Scientist: The target is an HMA domain-containing protein from Flavobacteriaceae, possibly just one domain of it. What is the site like?

Colleague: It is mostly strands and loops, with an N-terminal stretch, a hydrophobic patch and an acidic loop. The structures and binding effects we discuss are all computed, so they may be mistaken.

Scientist: The target sequence is MISPFYHNRKRNIRIHILKTNINSKVAINTIKLLFKSHPGIIKWSVDLEDVDKVLRVETNQTLDKNDIIEQVSAKGIYCEELV

The starting minibinder, our first reference, is NNSADFLDFVKAGFAVLVRRGKRGEKEFLQEVKRRARELAKEYGGMVYIQVKRDGEFLDIQVEIIARDERLLREIYRRILESVLSKAREYLAQ

Folding the sequences together gives this model.
Amino acid sequence: MISPFYHNRKRNIRIHILKTNINSKVAINTIKLLFKSHPGIIKWSVDLEDVDKVLRVETNQTLDKNDIIEQVSAKGIYCEELV
Amino acid sequence: NNSADFLDFVKAGFAVLVRRGKRGEKEFLQEVKRRARELAKEYGGMVYIQVKRDGEFLDIQVEIIARDERLLREIYRRILESVLSKAREYLAQ
């Protein structure tokens, strides 16, 4: 069964799709606290069943991919551009 | 280097509901994701997939992101075809 197609345009929002090693409740809680305290983070989610533990983050236009990578990495969590 | 290439983007999504319980479910889902990323990258887009397990079903939720609507439509078509093809193979077991 296929749900209906839908379409949105997003303005002044950056989207970042990143590879990580987020694989524990401790790591998830660390990311949750980090992102909750950051005014430029709009929303995020992690695909824990993915071998790459893909992190999806929507941000305002002031945060680029390297900013996200630096902040997540500073917490001891592997993070890089998903190729 | 402007690695965050998607300021002002378009997105679209679909979901495919697949009955669980066939052999190789994990491998099936991994291959769905791998191929979708390959297809999106080919057209300069991105894809994000989440799978939710709801009773006897896999709810495969696909989000496609592109810089414009023309690319979005092409990526969407190709990824949908890939997911449906792989789902048919999985279900045929």
């Amino acid at each position: 069964m296929i749900s209906p197609f839908y379409h949105n345009r997003k303005r002044n929002i950056r989207i970042h799709i990143l590879k990580t090693n987020i694989n524990s409740k401790v790591a998830i809680n660390t990311i949750k606290l980090l992102f909750k305290s950051h005014p430029g983070i709009i929303k995020w989610s992690v695909d824990l069943e993915d071998v790459d533990k893909v992190l999806r983050v929507e941000t305002n236009q002031t945060l680029d991919k390297n900013d996200i990578i630096e902040q997540v990495s500073a917490k001891g969590i592997y993070c890089e551009e998903l190729v | 280097n402007n690695s965050a290439d998607f300021l002002d983007f378009v997105k679209a999504g679909f979901a495919v509901l697949v009955r669980r319980g066939k052999r190789g479910e994990k491998e099936f889902l991994q291959e769905v994701k791998r191929r979708a990323r390959e297809l999106a990258k080919e057209y300069g887009g991105m894809v994000y997939i989440q799978v939710k397990r709801d009773g006897e079903f896999l709810d495969i939720q696909v989000e496609i992101i592109a810089r414009d609507e023309r690319l979005l439509r092409e990526i969407y078509r190709r990824i949908l075809e890939s997911v449906l093809s792989k789902a048919r193979e999985y279900l045929a077991q």

The first candidate is F14Y/K33R. Binder Phe14, in the first strand, grazes target Ser3, and Lys33, in the first helix, forms a salt bridge with target Asp47. What happens?

Colleague: It comes out far ahead in the prediction and becomes the reference. Arg33 keeps the bridge and lies against target Glu49 and Asp50, while Tyr14 brushes Ser3 and Pro4. Binder Gln30 gains hydrogen bonds to target Asp50 and Val51. Arginine's broad charged tip plausibly suits the acidic loop, though neither replacement is tested alone.

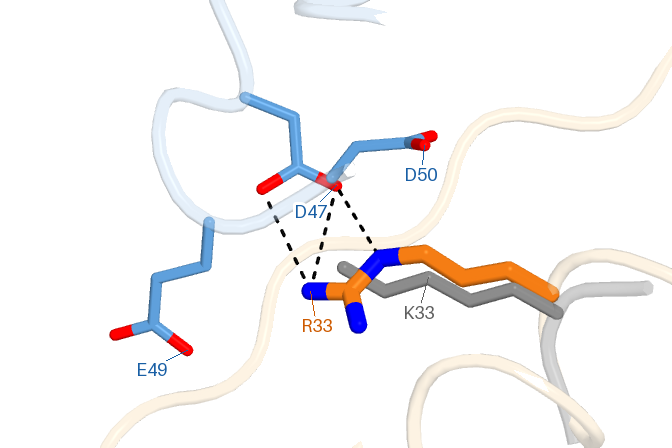
K33R beside target Asp47, Glu49 and Asp50, with the old side chain gray, the new one orange and target residues blue. Each close-up shows one of several predicted models, with close polar atoms joined by dashes; a bond that most other predictions lack is treated as absent in the text.

Scientist: What about A15P? Binder Ala15, in the first strand, hydrogen-bonds through its backbone to target Ser3.

Colleague: That is predicted to be helpful, and the reference now carries F14Y/K33R/A15P. Pro15 gives up those bonds but rests against target Ile2 and Phe5. Binder Leu17 loses its backbone bond to target Met1, while binder Asp8 gains a bridge to target Arg9. The ring's hydrophobic contacts may outweigh the lost strand pairing.

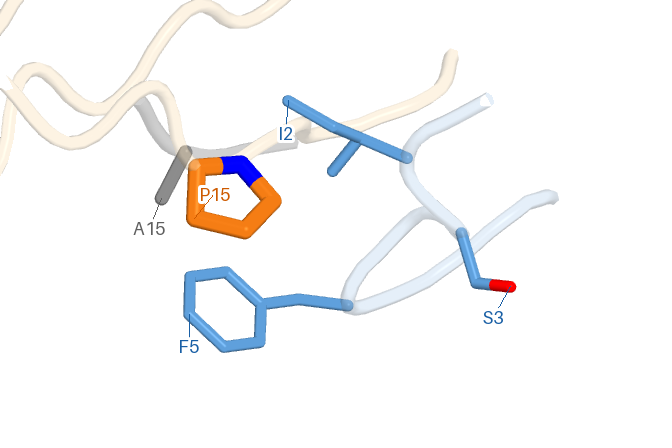
A15P with target Ile2, Ser3 and Phe5.

Scientist: And A12I, in the same strand? Binder Ala12 now touches target His7.

Colleague: It is expected to reduce affinity sharply. Ile12 finds no stable contact, and binder Leu7 leaves target Arg14. There may be room here only for a small side chain.

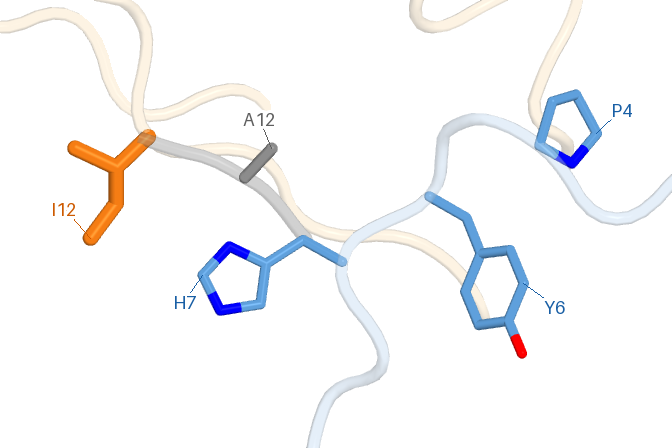
A12I with target Pro4, Tyr6 and His7.

Scientist: F9Y/A12K changes that alanine again, along with binder Phe9, which pairs backbones with target Lys10 and contacts Lys10, Ile13 and Ile15.

Colleague: The pair comes out behind in the prediction. Tyr9 still meets Lys10 and Ile15 but loses Ile13 and the backbone bond, and Lys12 has no lasting partner. Either the added hydroxyl or the long lysine could be responsible.

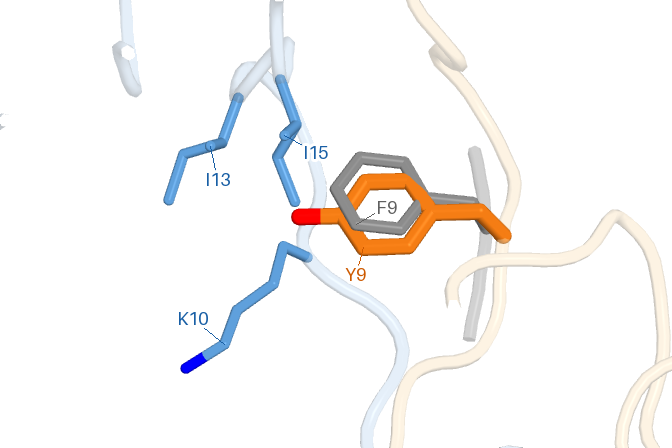
F9Y with target Lys10, Ile13 and Ile15.

Scientist: How does F9L/Y48W fare? Besides Phe9, it replaces binder Tyr48 in the second strand, which lies on target Ile17, Ser45, Asp47, Val54 and Arg56 and hydrogen-bonds to Ser45 and the Val46 and Asp47 backbone.

Colleague: It is predicted to be harmful. Leu9 retains only the backbone bond. Trp48 covers much of the same surface but loses Ile17 and the hydrogen bonds. Phenylalanine's reach and tyrosine's hydroxyl may both matter.

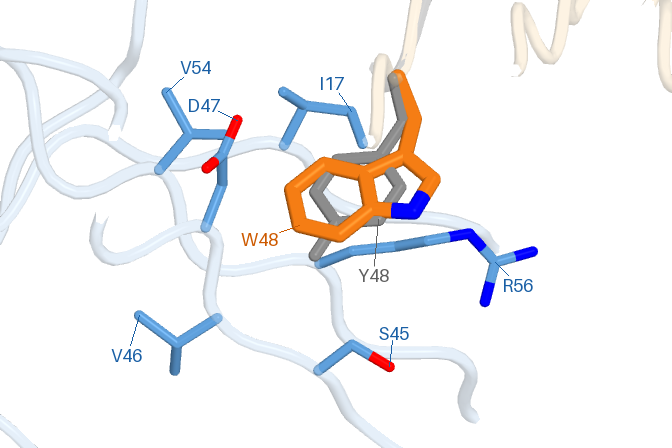
Y48W with target Ile17, Ser45, Val46, Asp47, Val54 and Arg56.

Scientist: Next is D8L/P15Y. Binder Asp8, in the first strand, bridges to target Arg9, and Pro15 sits against target Ile2 and Phe5.

Colleague: In the prediction, this falls behind. Leu8 touches Arg9 but cannot pair with its charge, and Tyr15 settles on nothing. Either loss could explain it, despite new target contacts from the binder's second helix.

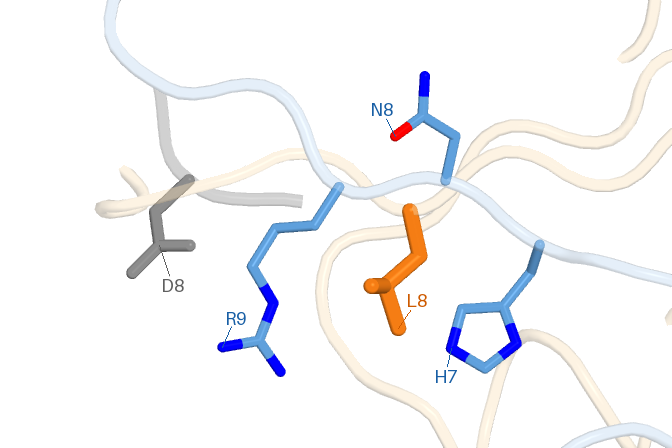
D8L with target His7, Asn8 and Arg9, the old binder superimposed on the new pose.

Scientist: What of R33Q/Y76W? Binder Arg33 now bridges to both Asp47 and Asp50 of the target, while Tyr76, in the second helix, only skims target Met1 and Ile2.

Colleague: A large reduction in affinity is expected. Gln33 hydrogen-bonds to Asp47 and touches Asp50, but both salt bridges go, and Trp76 makes no consistent contact. Contacts also shift around the binder's N-terminus. I suspect the missing charge, though the tryptophan may contribute.

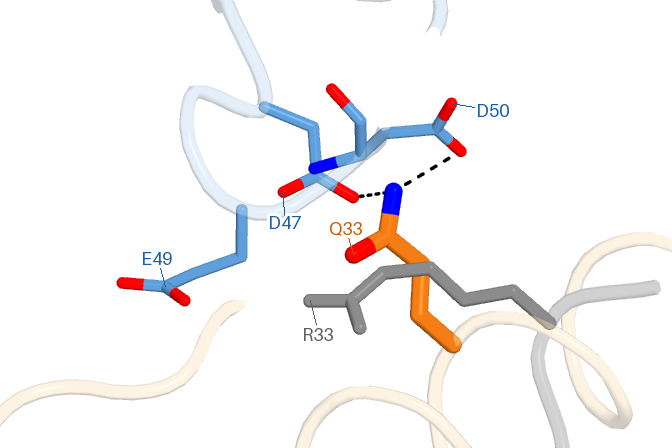
R33Q with target Asp47, Glu49 and Asp50.

Scientist: Then R33N alone, replacing that same bridging arginine?

Colleague: It is predicted to be very harmful, and no reliable binding arrangement emerges. Asparagine is short and neutral, so this supports the need for a long, positive side chain facing the acidic loop.

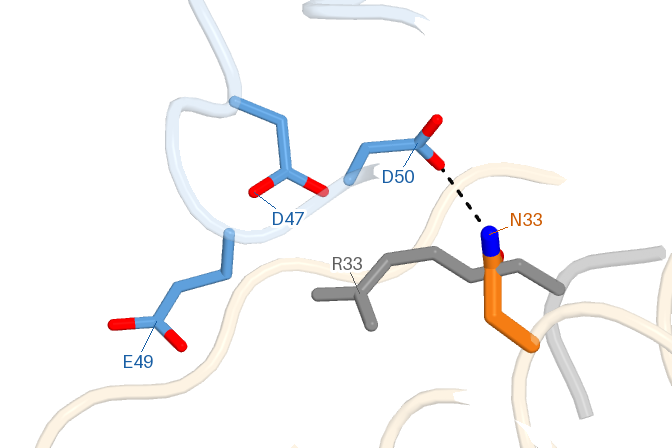
R33N with target Asp47, Glu49 and Asp50.

Scientist: Consider N2E/R37I. Binder Asn2, in the opening loop, is just within reach of target Lys65 and Glu81. Arg37, in the first helix, bridges to target Asp50 and Asp52 and touches Leu82.

Colleague: That lands far behind in the prediction, with the binder's placement uncertain. Isoleucine cannot pair with aspartates, which seems the likelier cause, although Glu2 changes too.

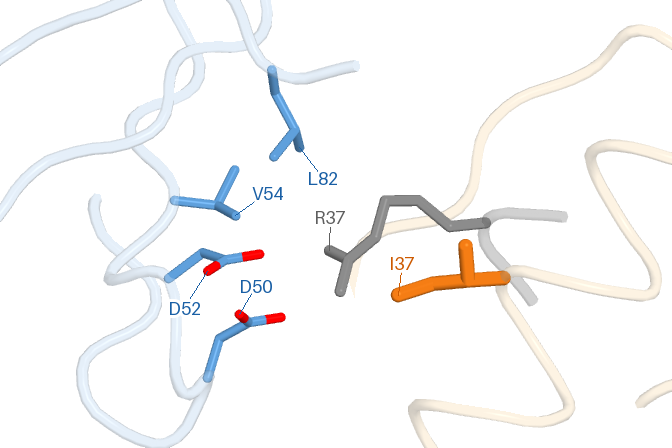
R37I with target Asp50, Asp52, Val54 and Leu82.

Scientist: And I65M? Binder Ile65, in the third strand, rests on target Ile15.

Colleague: It is expected to reduce affinity. Met65 reaches both Ile15 and Ile17 of the target, but binder Tyr48 loses its hydrogen bond to the target's Val46 backbone. Perhaps the longer, flexible chain disturbs its neighbor, so an extra contact need not be a gain.

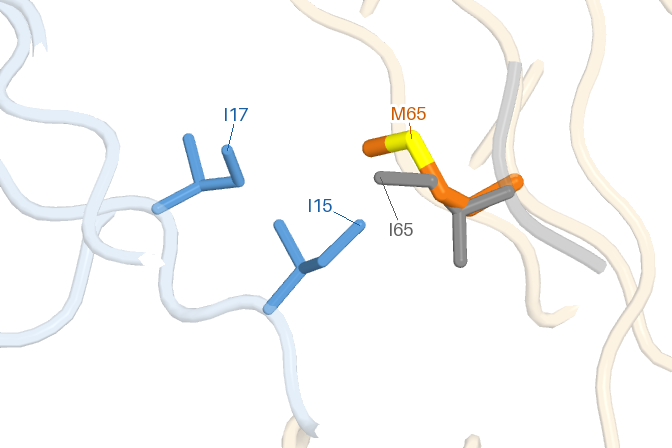
I65M with target Ile15 and Ile17.

Scientist: Q30F/R37S replaces that bridging Arg37 and binder Gln30, in the same helix, which hydrogen-bonds to target Asp50 and the Val51 backbone. What is the result?

Colleague: The combination is predicted to be severely harmful, and the complex cannot be modelled with confidence. Phenylalanine cannot supply glutamine's hydrogen bonds, nor serine arginine's charge, so both probably weaken the hold on the acidic loop.

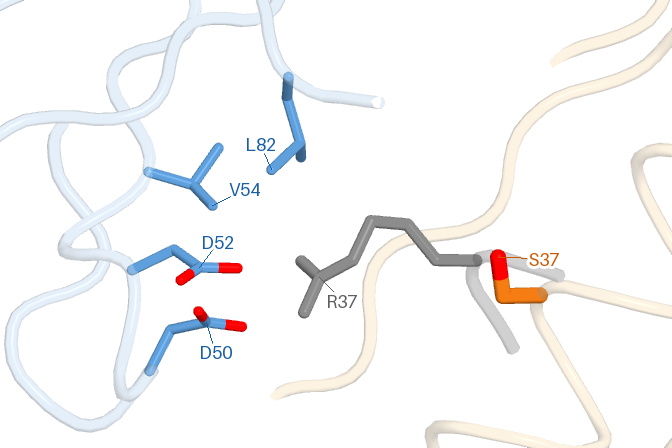
R37S with target Asp50, Asp52, Val54 and Leu82.

Scientist: What about K11W/Q30F? Alongside Gln30, it changes binder Lys11 in the first strand, which pairs backbones with target Asn8, touches Lys10 and sits near the like-charged Arg56.

Colleague: It comes out far behind in the prediction. Trp11 meets target Tyr6 but loses the backbone pairing, and Phe30 touches Val51 without hydrogen bonding. Nearby strand contacts disappear too. Any relief of charge repulsion seems outweighed by these losses.

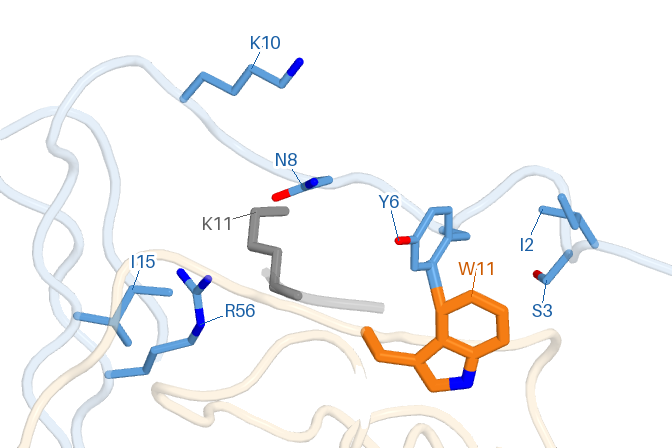
K11W with target Ile2, Ser3, Tyr6, Asn8, Lys10, Ile15 and Arg56.

Scientist: How about Q50D? Binder Gln50, in the second strand, hydrogen-bonds to target Ser45.

Colleague: Affinity is expected to drop steeply. The new aspartate holds no stable contact. It is shorter, cannot donate a side-chain hydrogen bond and brings negative charge toward an acidic region, any of which could matter.

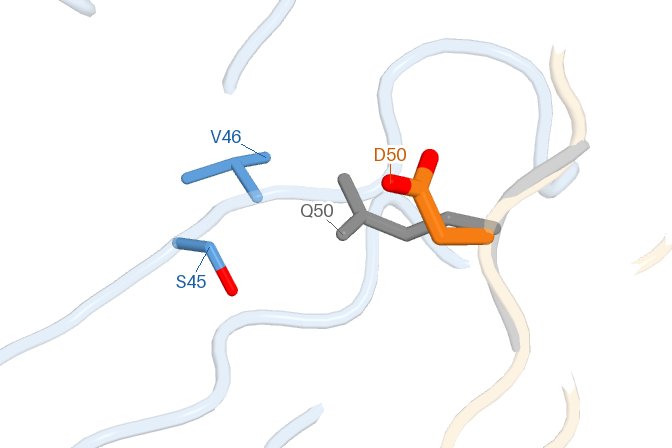
Q50D with target Ser45 and Val46.

Scientist: Now F9R/R33Q, changing binder Phe9 on the target's isoleucines and Arg33 at its aspartates?

Colleague: This is predicted to be highly harmful, leaving no trustworthy pose. It puts charge at a hydrophobic patch and removes charge from the acidic loop, so both replacements are plausible causes.

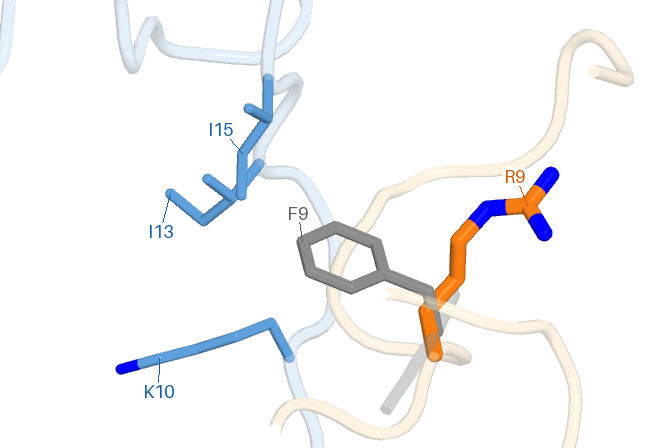
F9R with target Lys10, Ile13 and Ile15, the variant overlaid on the earlier design's pose.

Scientist: And E63D? Binder Glu63, in the third strand, bridges to target Arg56 and both touches and hydrogen-bonds to Tyr6.

Colleague: The prediction puts it far behind. Asp63 keeps none of those contacts, and binder Tyr48 loses part of its hold. The charge is unchanged, so being one carbon shorter is the likely problem.

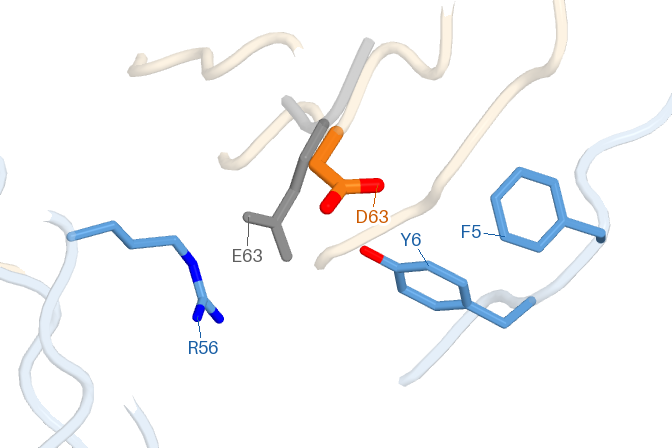
E63D with target Phe5, Tyr6 and Arg56.

Scientist: What happens with F9L/A12R? Binder Phe9 contacts target Lys10, Ile13 and Ile15, and Ala12 touches His7.

Colleague: It is expected to reduce affinity greatly. Leu9 has no steady partner, Arg12 merely grazes target Tyr6, and binder Asp8 loses its bridge. This fits a strand needing an aromatic ring at one position and little bulk at the other, without separating the two effects.

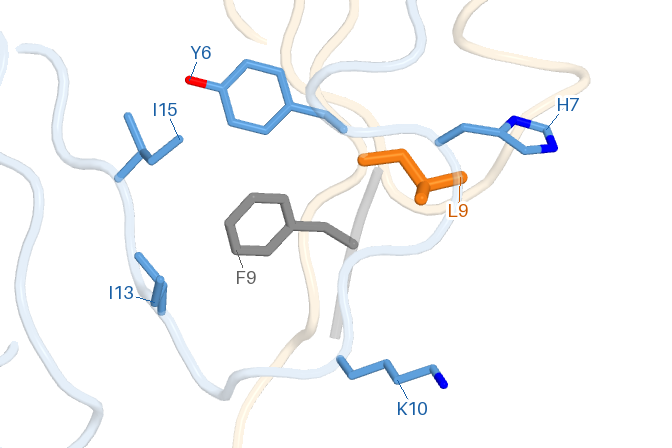
F9L with target Tyr6, His7, Lys10, Ile13 and Ile15.

Scientist: Which design is best overall?

Colleague: The one carrying F14Y/K33R/A15P, which comes out far ahead of the start in the prediction, with a confidently modelled interface. Its sequence is NNSADFLDFVKAGYPVLVRRGKRGEKEFLQEVRRRARELAKEYGGMVYIQVKRDGEFLDIQVEIIARDERLLREIYRRILESVLSKAREYLAQ

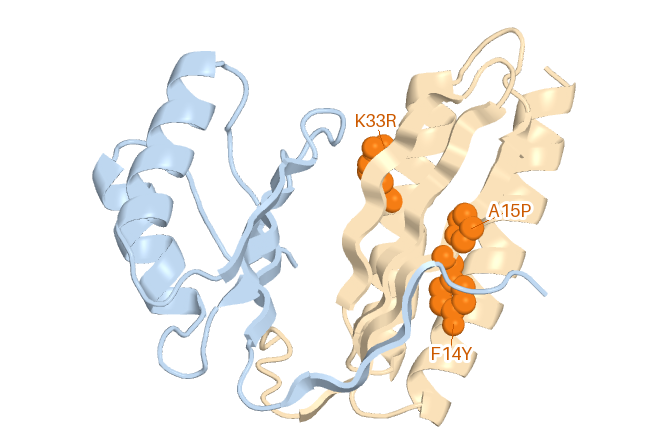
The final complex, with the target pale blue, the binder pale orange and side chains that differ from the start as orange spheres.

Scientist: So what does this target want from a binder?

Colleague: The predictions favor a strand pairing with its N-terminal stretch, with binder Phe9 on target Ile13 and Ile15, a small residue at binder position 12, and Pro15 against target Ile2 and Phe5. At the acidic loop, they favor long, positive Arg33 and Arg37 on the binder, beside hydrogen-bonding Gln30. Across the target's sheet, they favor binder Tyr48 and Gln50 bonding to Ser45, Glu63 reaching Tyr6 and Arg56, and Ile65 on Ile15.

They disfavor neutralizing those arginines, shortening polar side chains that must reach a partner, and adding bulk along the paired strand. The evidence is clearest at binder positions 12, 15, 33, 50, 63 and 65, where replacements appear singly.